# Substitutions in a helical minibinder against a Rhodoblastus DUF2147 protein

The starting design was an 88-residue minibinder that laid its first and third helices against a DUF2147 domain-containing protein from Rhodoblastus. All structures and binding outcomes described here were computed, and none came from an experiment.

Target sequence, possibly one domain of the protein: MKRNYWAALVAASGIALTIAAPAAWATEIAGDYTRPNGDKARVSVSDGKLYCKIVSGSQPGFEMCHGMEKTGAGIWQGGQMKHPSMPGMMTFNGTVTATASGLSIKGCAVGQSMCDAENWARN

Starting design: EEIIEEIFRFFMEWFEELDELAKNNNGRVSRREARRLARKMLRDFREFYLEIMRRLEEEGASEEEREEIERMMLQMLRFFMRQLRKAQ

The site consisted mostly of methionine-rich loops. From binder helix 1, I4 met target M89, F8 covered target M89 and M90, F15 lay against target M90 and M114, and D19 hydrogen-bonded to target S113.

On helix 3, M72, Q75 and M76 gathered around target P87, with Q75 also hydrogen-bonding to the backbone of target S85. Binder F79 rested among target M86, F92, A109 and M114. Further along, binder R82, Q83 and K86 converged on the carboxylate of target D116.

## E5A + Q83R

Computed binding fell sharply with E5A + Q83R. Binder E5 had no stable contact, whereas Q83 had leaned on target M114 and hydrogen-bonded to target D116. Arginine may have crowded the already positive R82 and K86, but the mutant could not be placed reliably enough to tell.

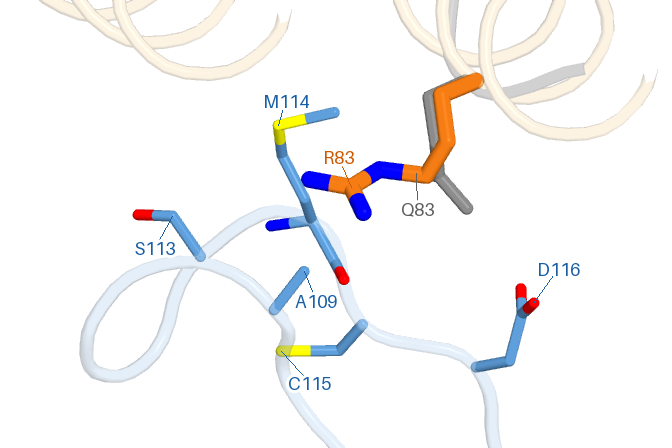
Q83R overlaid on the earlier pose near target M114, C115 and D116, with the old side chain gray, the new one orange and target residues blue. Only one of the repeated predictions is pictured each time, with dashes for its possible hydrogen bonds; the text follows the consensus of the predictions, so the two can differ.

## F15Y + Q75V + Q83A + K86E

The mutant F15Y + Q75V + Q83A + K86E was far less likely to bind than the starting design, by the model, and had no dependable orientation. Valine and alanine could not supply the glutamines' hydrogen bonds, while glutamate put a negative charge where lysine had paired with target D116. Tyrosine added a hydroxyl at a nonpolar contact. Any of these could have contributed.

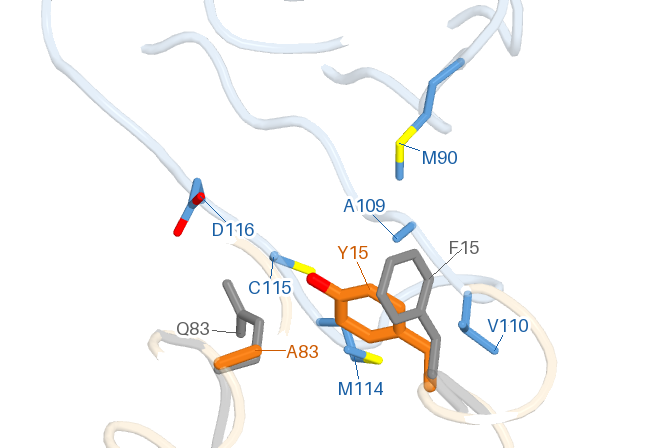
F15Y and Q83A superimposed on the earlier pose, with target M90, M114 and D116.

## I4M + M72W + Q75S + Q83W

I4M + M72W + Q75S + Q83W was predicted to be very harmful, leaving the binder's placement uncertain. Bulky tryptophans may have fitted poorly beside target P87 and M114, and serine was perhaps too short to reach the backbone of target S85.

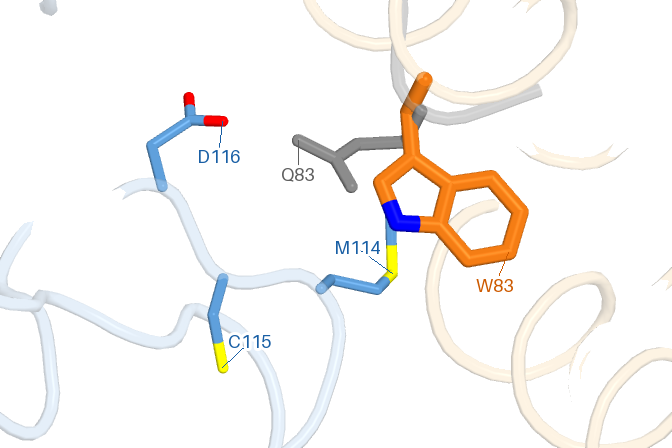
Q83W laid over the earlier pose, beside target M114, C115 and D116.

## F15V + D19N

With F15V + D19N, the modelled interface deteriorated severely and no clear arrangement emerged. Valine offered much less surface than the ring that had spanned target M90 and M114, and asparagine removed the charge from the partner of target S113. The two effects could not be separated.

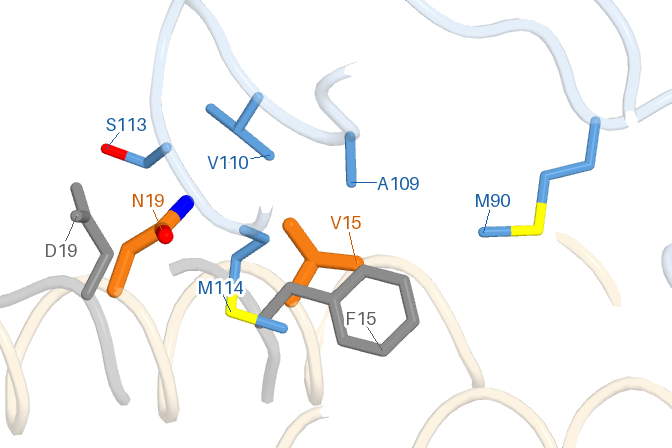
F15V and D19N near target M90, S113 and M114.

## Q75S + F79V

Q75S + F79V sent computed binding steeply down. Both substitutions shortened side chains that had touched target M86, and valine probably could not match the ring's reach to target F92 and A109. The model found no convincing way to seat this mutant.

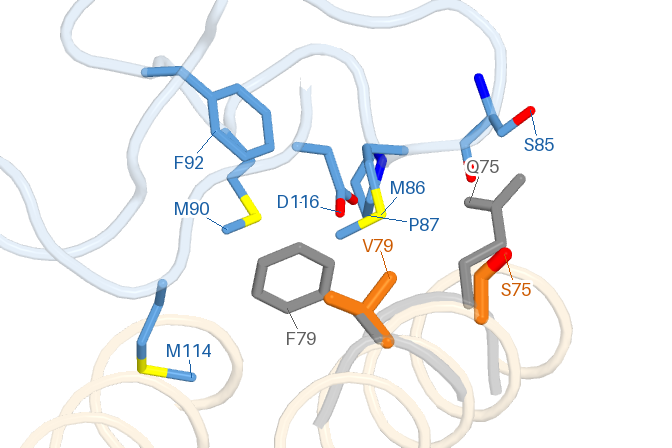
F79V and Q75S overlaid on the earlier pose, with target S85, M86 and F92.

## I4K

The modelled interface improved greatly with I4K, which became the best design so far. Isoleucine had rested against target M89, whereas lysine only grazed it. New contacts appeared elsewhere: binder M12 with target M90, binder M72 with target M89, and closer packing of binder D19 against target S113. A charged, water-compatible residue at this edge may have let the helices settle more favorably.

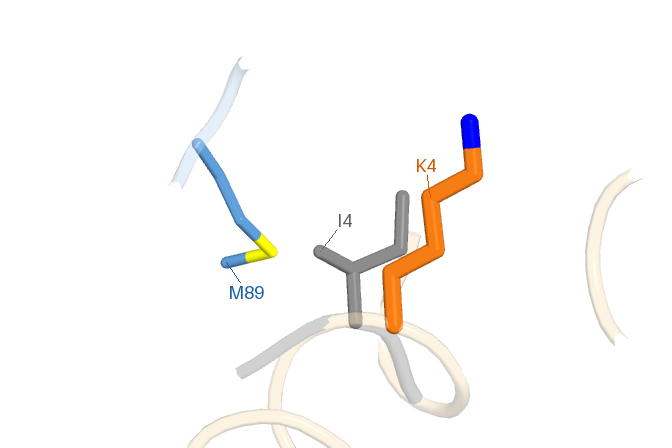
I4K beside target M89.

## Q75L

Added to the I4K design, Q75L lowered computed binding. Glutamine had lain against target M86 and P87, but leucine merely brushed target S85 and M86. Target M90 gained a contact with binder F79 and lost one with binder M12. A polar amide seemed to suit this stretch of loop better than a branched hydrocarbon.

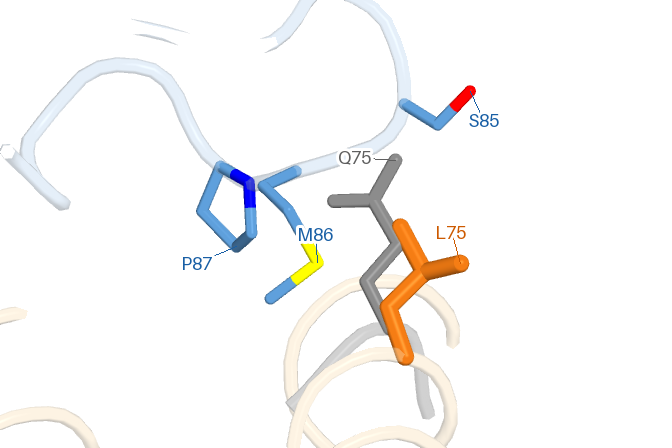
Q75L near target S85, M86 and P87.

## F8P + K86F

F8P + K86F made binding much less likely, by the model, and yielded no trustworthy complex. Proline removed the ring covering target M89 and M90 and may have distorted helix 1. Phenylalanine could reproduce neither lysine's salt bridge to target D116 nor its hydrogen bond to the backbone of target C115.

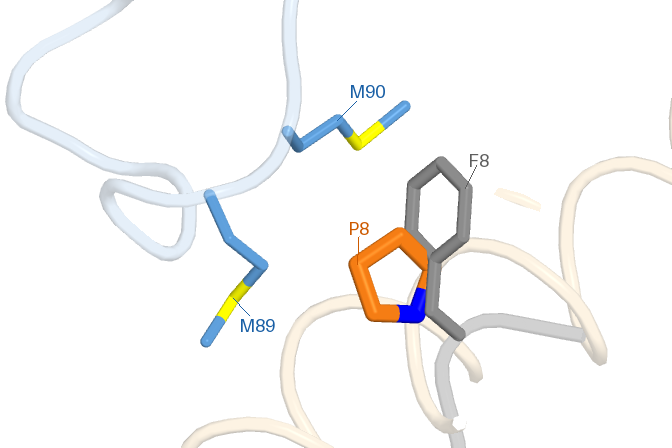
F8P beside target M89 and M90.

## F8M + E47R

Computed binding went up with F8M + E47R, and both joined I4K in the best design so far. Methionine kept the contacts with target M89 and M90, perhaps fitting them more flexibly than a ring. Binder K4 now engaged target M89, while binder D19 packed less closely against target S113. Position 47, on helix 2, had no lasting target contact before or after, although an indirect contribution remained possible.

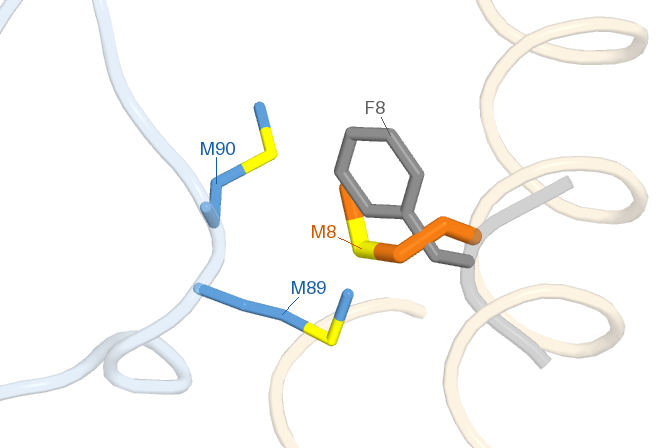
F8M with target M89 and M90.

## K4D + Q75N + F79H + Q83N

The combination K4D + Q75N + F79H + Q83N was predicted to do great harm, and its position on the target was unresolved. Each asparagine was one carbon shorter than the glutamine that had reached target S85 or D116. Histidine brought polarity to the nonpolar patch around target F92, offering another possible cause.

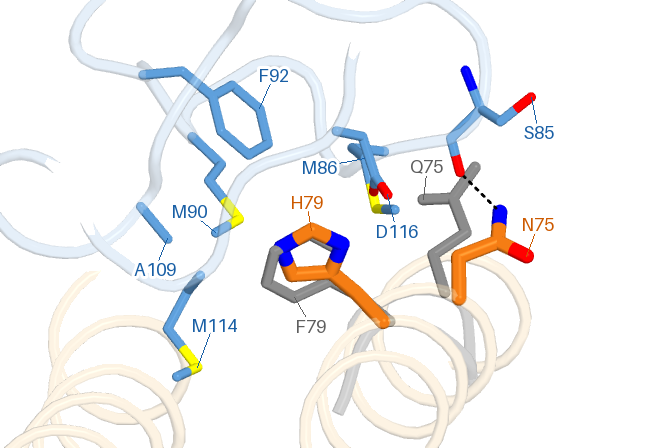
F79H and Q75N among target S85, M86, F92 and A109.

## D19N + Q83L

A large drop in computed binding followed D19N + Q83L, with no reliable binding geometry. Leucine could not hydrogen-bond to target D116, and asparagine may have been a weaker partner for target S113. D19N had now appeared in two unfavorable mutants, though in neither alone.

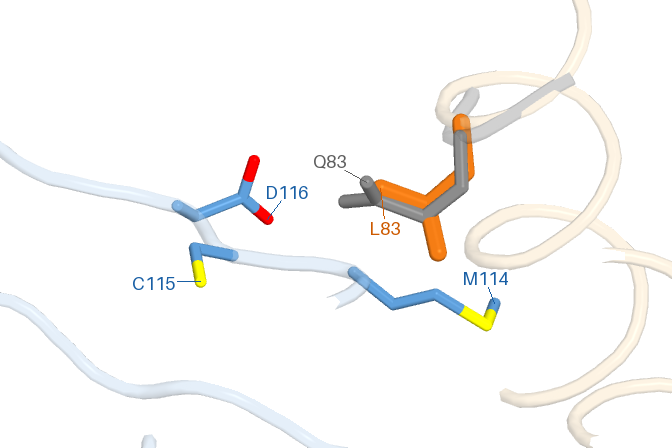
Q83L superimposed on the earlier pose, near target M114, C115 and D116.

## F15H

F15H alone left the design far less likely to bind, by the model, and without a settled placement. Phenylalanine had bridged target M90 and M114. Histidine is also aromatic but smaller and more polar, suggesting that these methionines needed a broad hydrophobic surface.

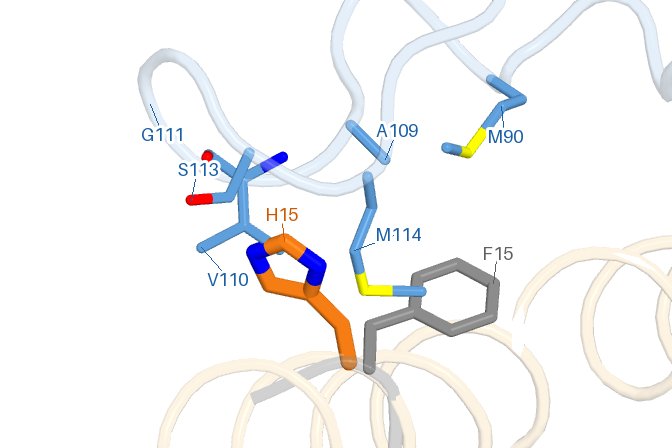
F15H laid over the earlier pose, with target M90, V110 and M114.

## E5H + M72Q + Q75R + R82K

The modelled interface deteriorated greatly under E5H + M72Q + Q75R + R82K. Binder H5 and Q72 no longer held contact with target M89, and binder R75 only skimmed the loop, losing the backbone hydrogen bond to target S85. Binder K82 preserved the salt bridge to target D116, but binder Q83 lost its bond there. A new contact between binder E16 and target V110 apparently did not compensate.

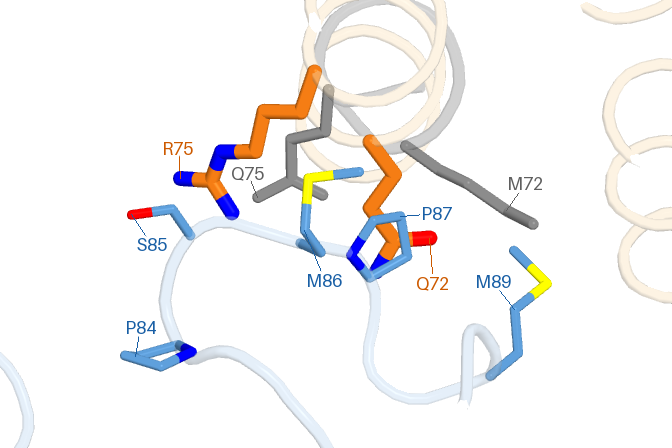
Q75R and M72Q along target S85, M86, P87 and M89.

## K4E + L18M + A38G + L50R

K4E + L18M + A38G + L50R was predicted to be helpful, and all four were carried into the best design so far. Binder M18 settled against target M114, which leucine had scarcely reached, while binder F79 lost contact with it. Binder E4 still met target M89, so a positive charge seemed unnecessary there. Positions 38 and 50 made no persistent target contacts. The longer reach of methionine was a plausible explanation, but no substitution was isolated.

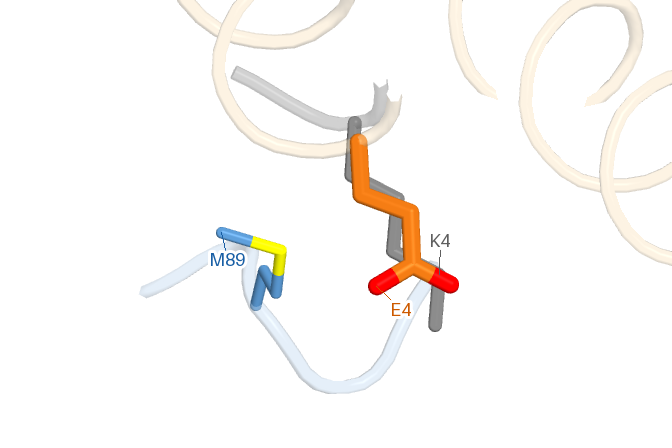
K4E beside target M89.

## D19S + R82Y

Computed binding was essentially unchanged by D19S + R82Y, and the pair was not retained. Serine preserved the contact with target V110 and the hydrogen bond to target S113. Tyrosine exchanged the salt bridge for hydrogen bonds to target N4 and D116 and also lay against target R3 and Y5. Binder F79 regained target M114, while binder Q83 lost its bond to target D116, so gains and losses may have cancelled.

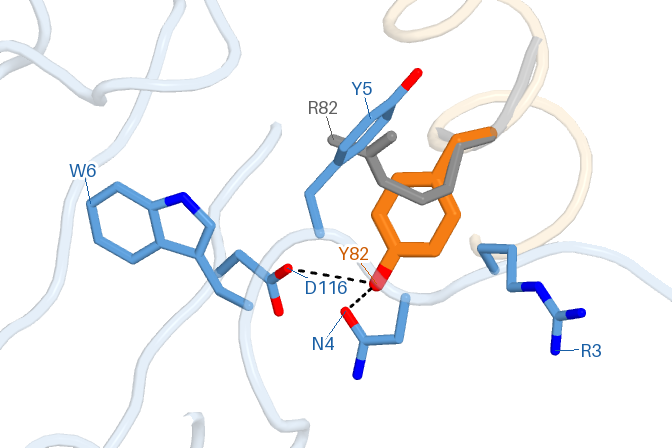
R82Y near target R3, N4, Y5 and D116, with the old binder overlaid on the new pose.

## F79H + K86V

F79H + K86V caused a severe deterioration of the modelled interface, and the binder sat differently. Histidine left target M86, F92 and A109 to hydrogen-bond with target T91, while valine lost lysine's links to target C115 and D116. The new polar bonds seemed a poor exchange for those anchors.

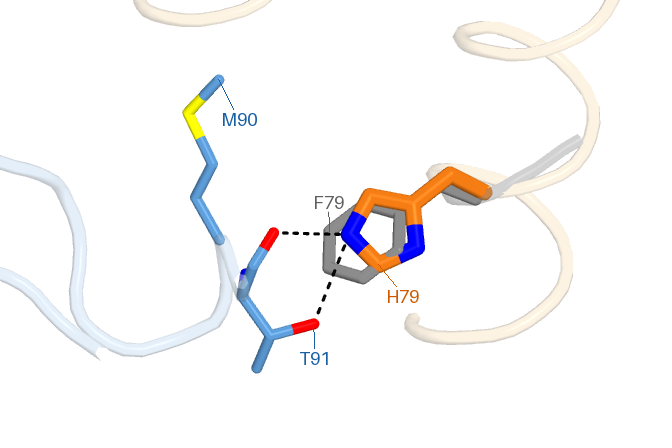
F79H near target M90 and T91, with the old binder superimposed on the new pose.

## E5R + M8K + F15E + F79Y

By the model, E5R + M8K + F15E + F79Y was much less likely to bind, and no well-defined complex formed. Charges replaced the nonpolar side chains covering target M89, M90 and M114, where burial would probably be costly. The effect of tyrosine's hydroxyl could not be distinguished.

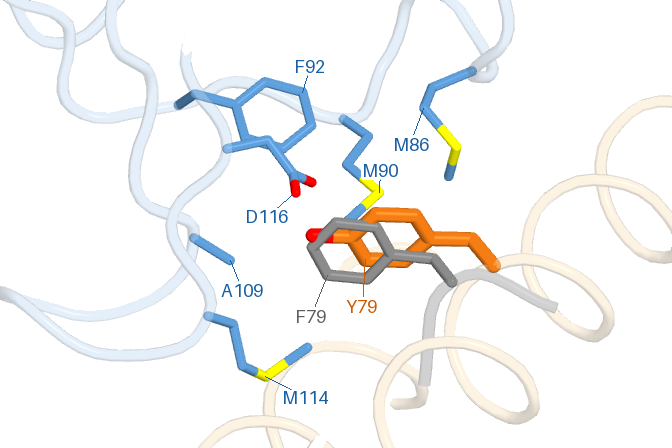
F79Y among target M86, F92 and A109.

## F15T + F79E

Computed binding dropped steeply with F15T + F79E, and the model could not locate the binder with confidence. Both central rings were gone. Threonine was probably too small to span target M90 and M114, and glutamate ill suited to target M86, F92 and A109.

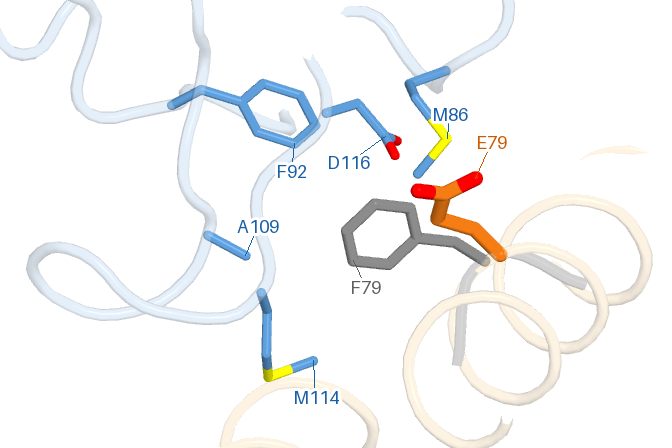
F79E overlaid on the earlier pose, with target M86, F92 and A109.

## E4I + M8F + M18L + R47E

E4I + M8F + M18L + R47E, which restored four starting residues, was predicted to be strongly harmful. Binder positions 8, 12 and 76 all lost contact with target M90, and binder L18 hardly reached target M114, although binder F79 regained it. Only A38G and L50R remained, so those two appeared insufficient to sustain the earlier gains.

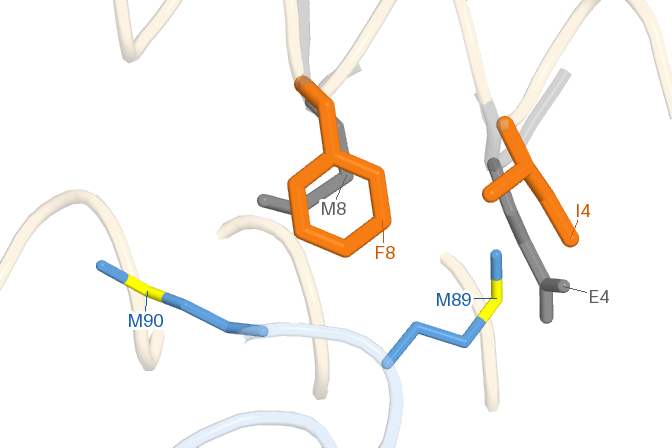
M8F and E4I beside target M89 and M90.

## The final design: I4E + F8M + L18M + A38G + E47R + L50R

The best design overall was the one reached through K4E + L18M + A38G + L50R. Its interface was confidently modelled, and its computed binding stood far above that of the starting design.

Final sequence: EEIEEEIMRFFMEWFEEMDELAKNNNGRVSRREARRLGRKMLRDFRRFYREIMRRLEEEGASEEEREEIERMMLQMLRFFMRQLRKAQ

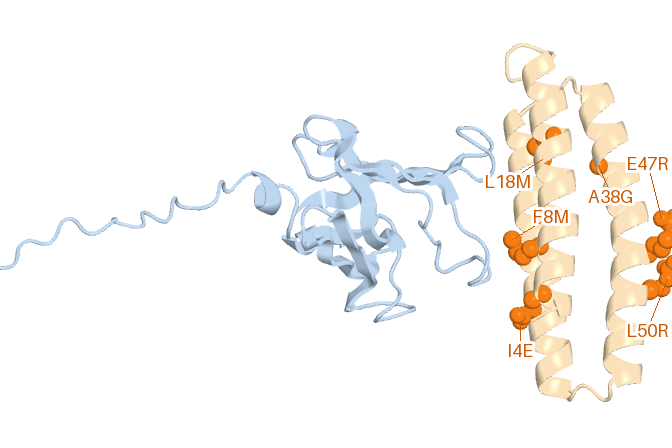
The final complex, with the target pale blue, the binder pale orange and side chains that differ from the start as orange spheres.

The predictions favored a hydrophobic center, with binder F15 against target M90 and M114 and binder F79 against target M86, F92 and A109. Every mutant with a smaller or more polar residue at either position fared much worse, although only position 15 was tested alone. Around these rings, the favored design placed methionines at 8, 12, 18, 72 and 76 against the target's methionines and P87. At binder position 4, lysine was preferred to isoleucine, and glutamate was also accommodated.

At the polar margins, the predictions favored binder Q75 at the backbone of target S85, a small hydrogen-bonding residue such as aspartate or serine at binder position 19, and binder R82, Q83 and K86 around target D116. Tyrosine at 82 was tolerated alongside D19S. The changes to avoid, judged mostly from combined substitutions, were polarity or charge in the hydrophobic center, proline within helix 1, and replacement of binder Q75, Q83 or K86.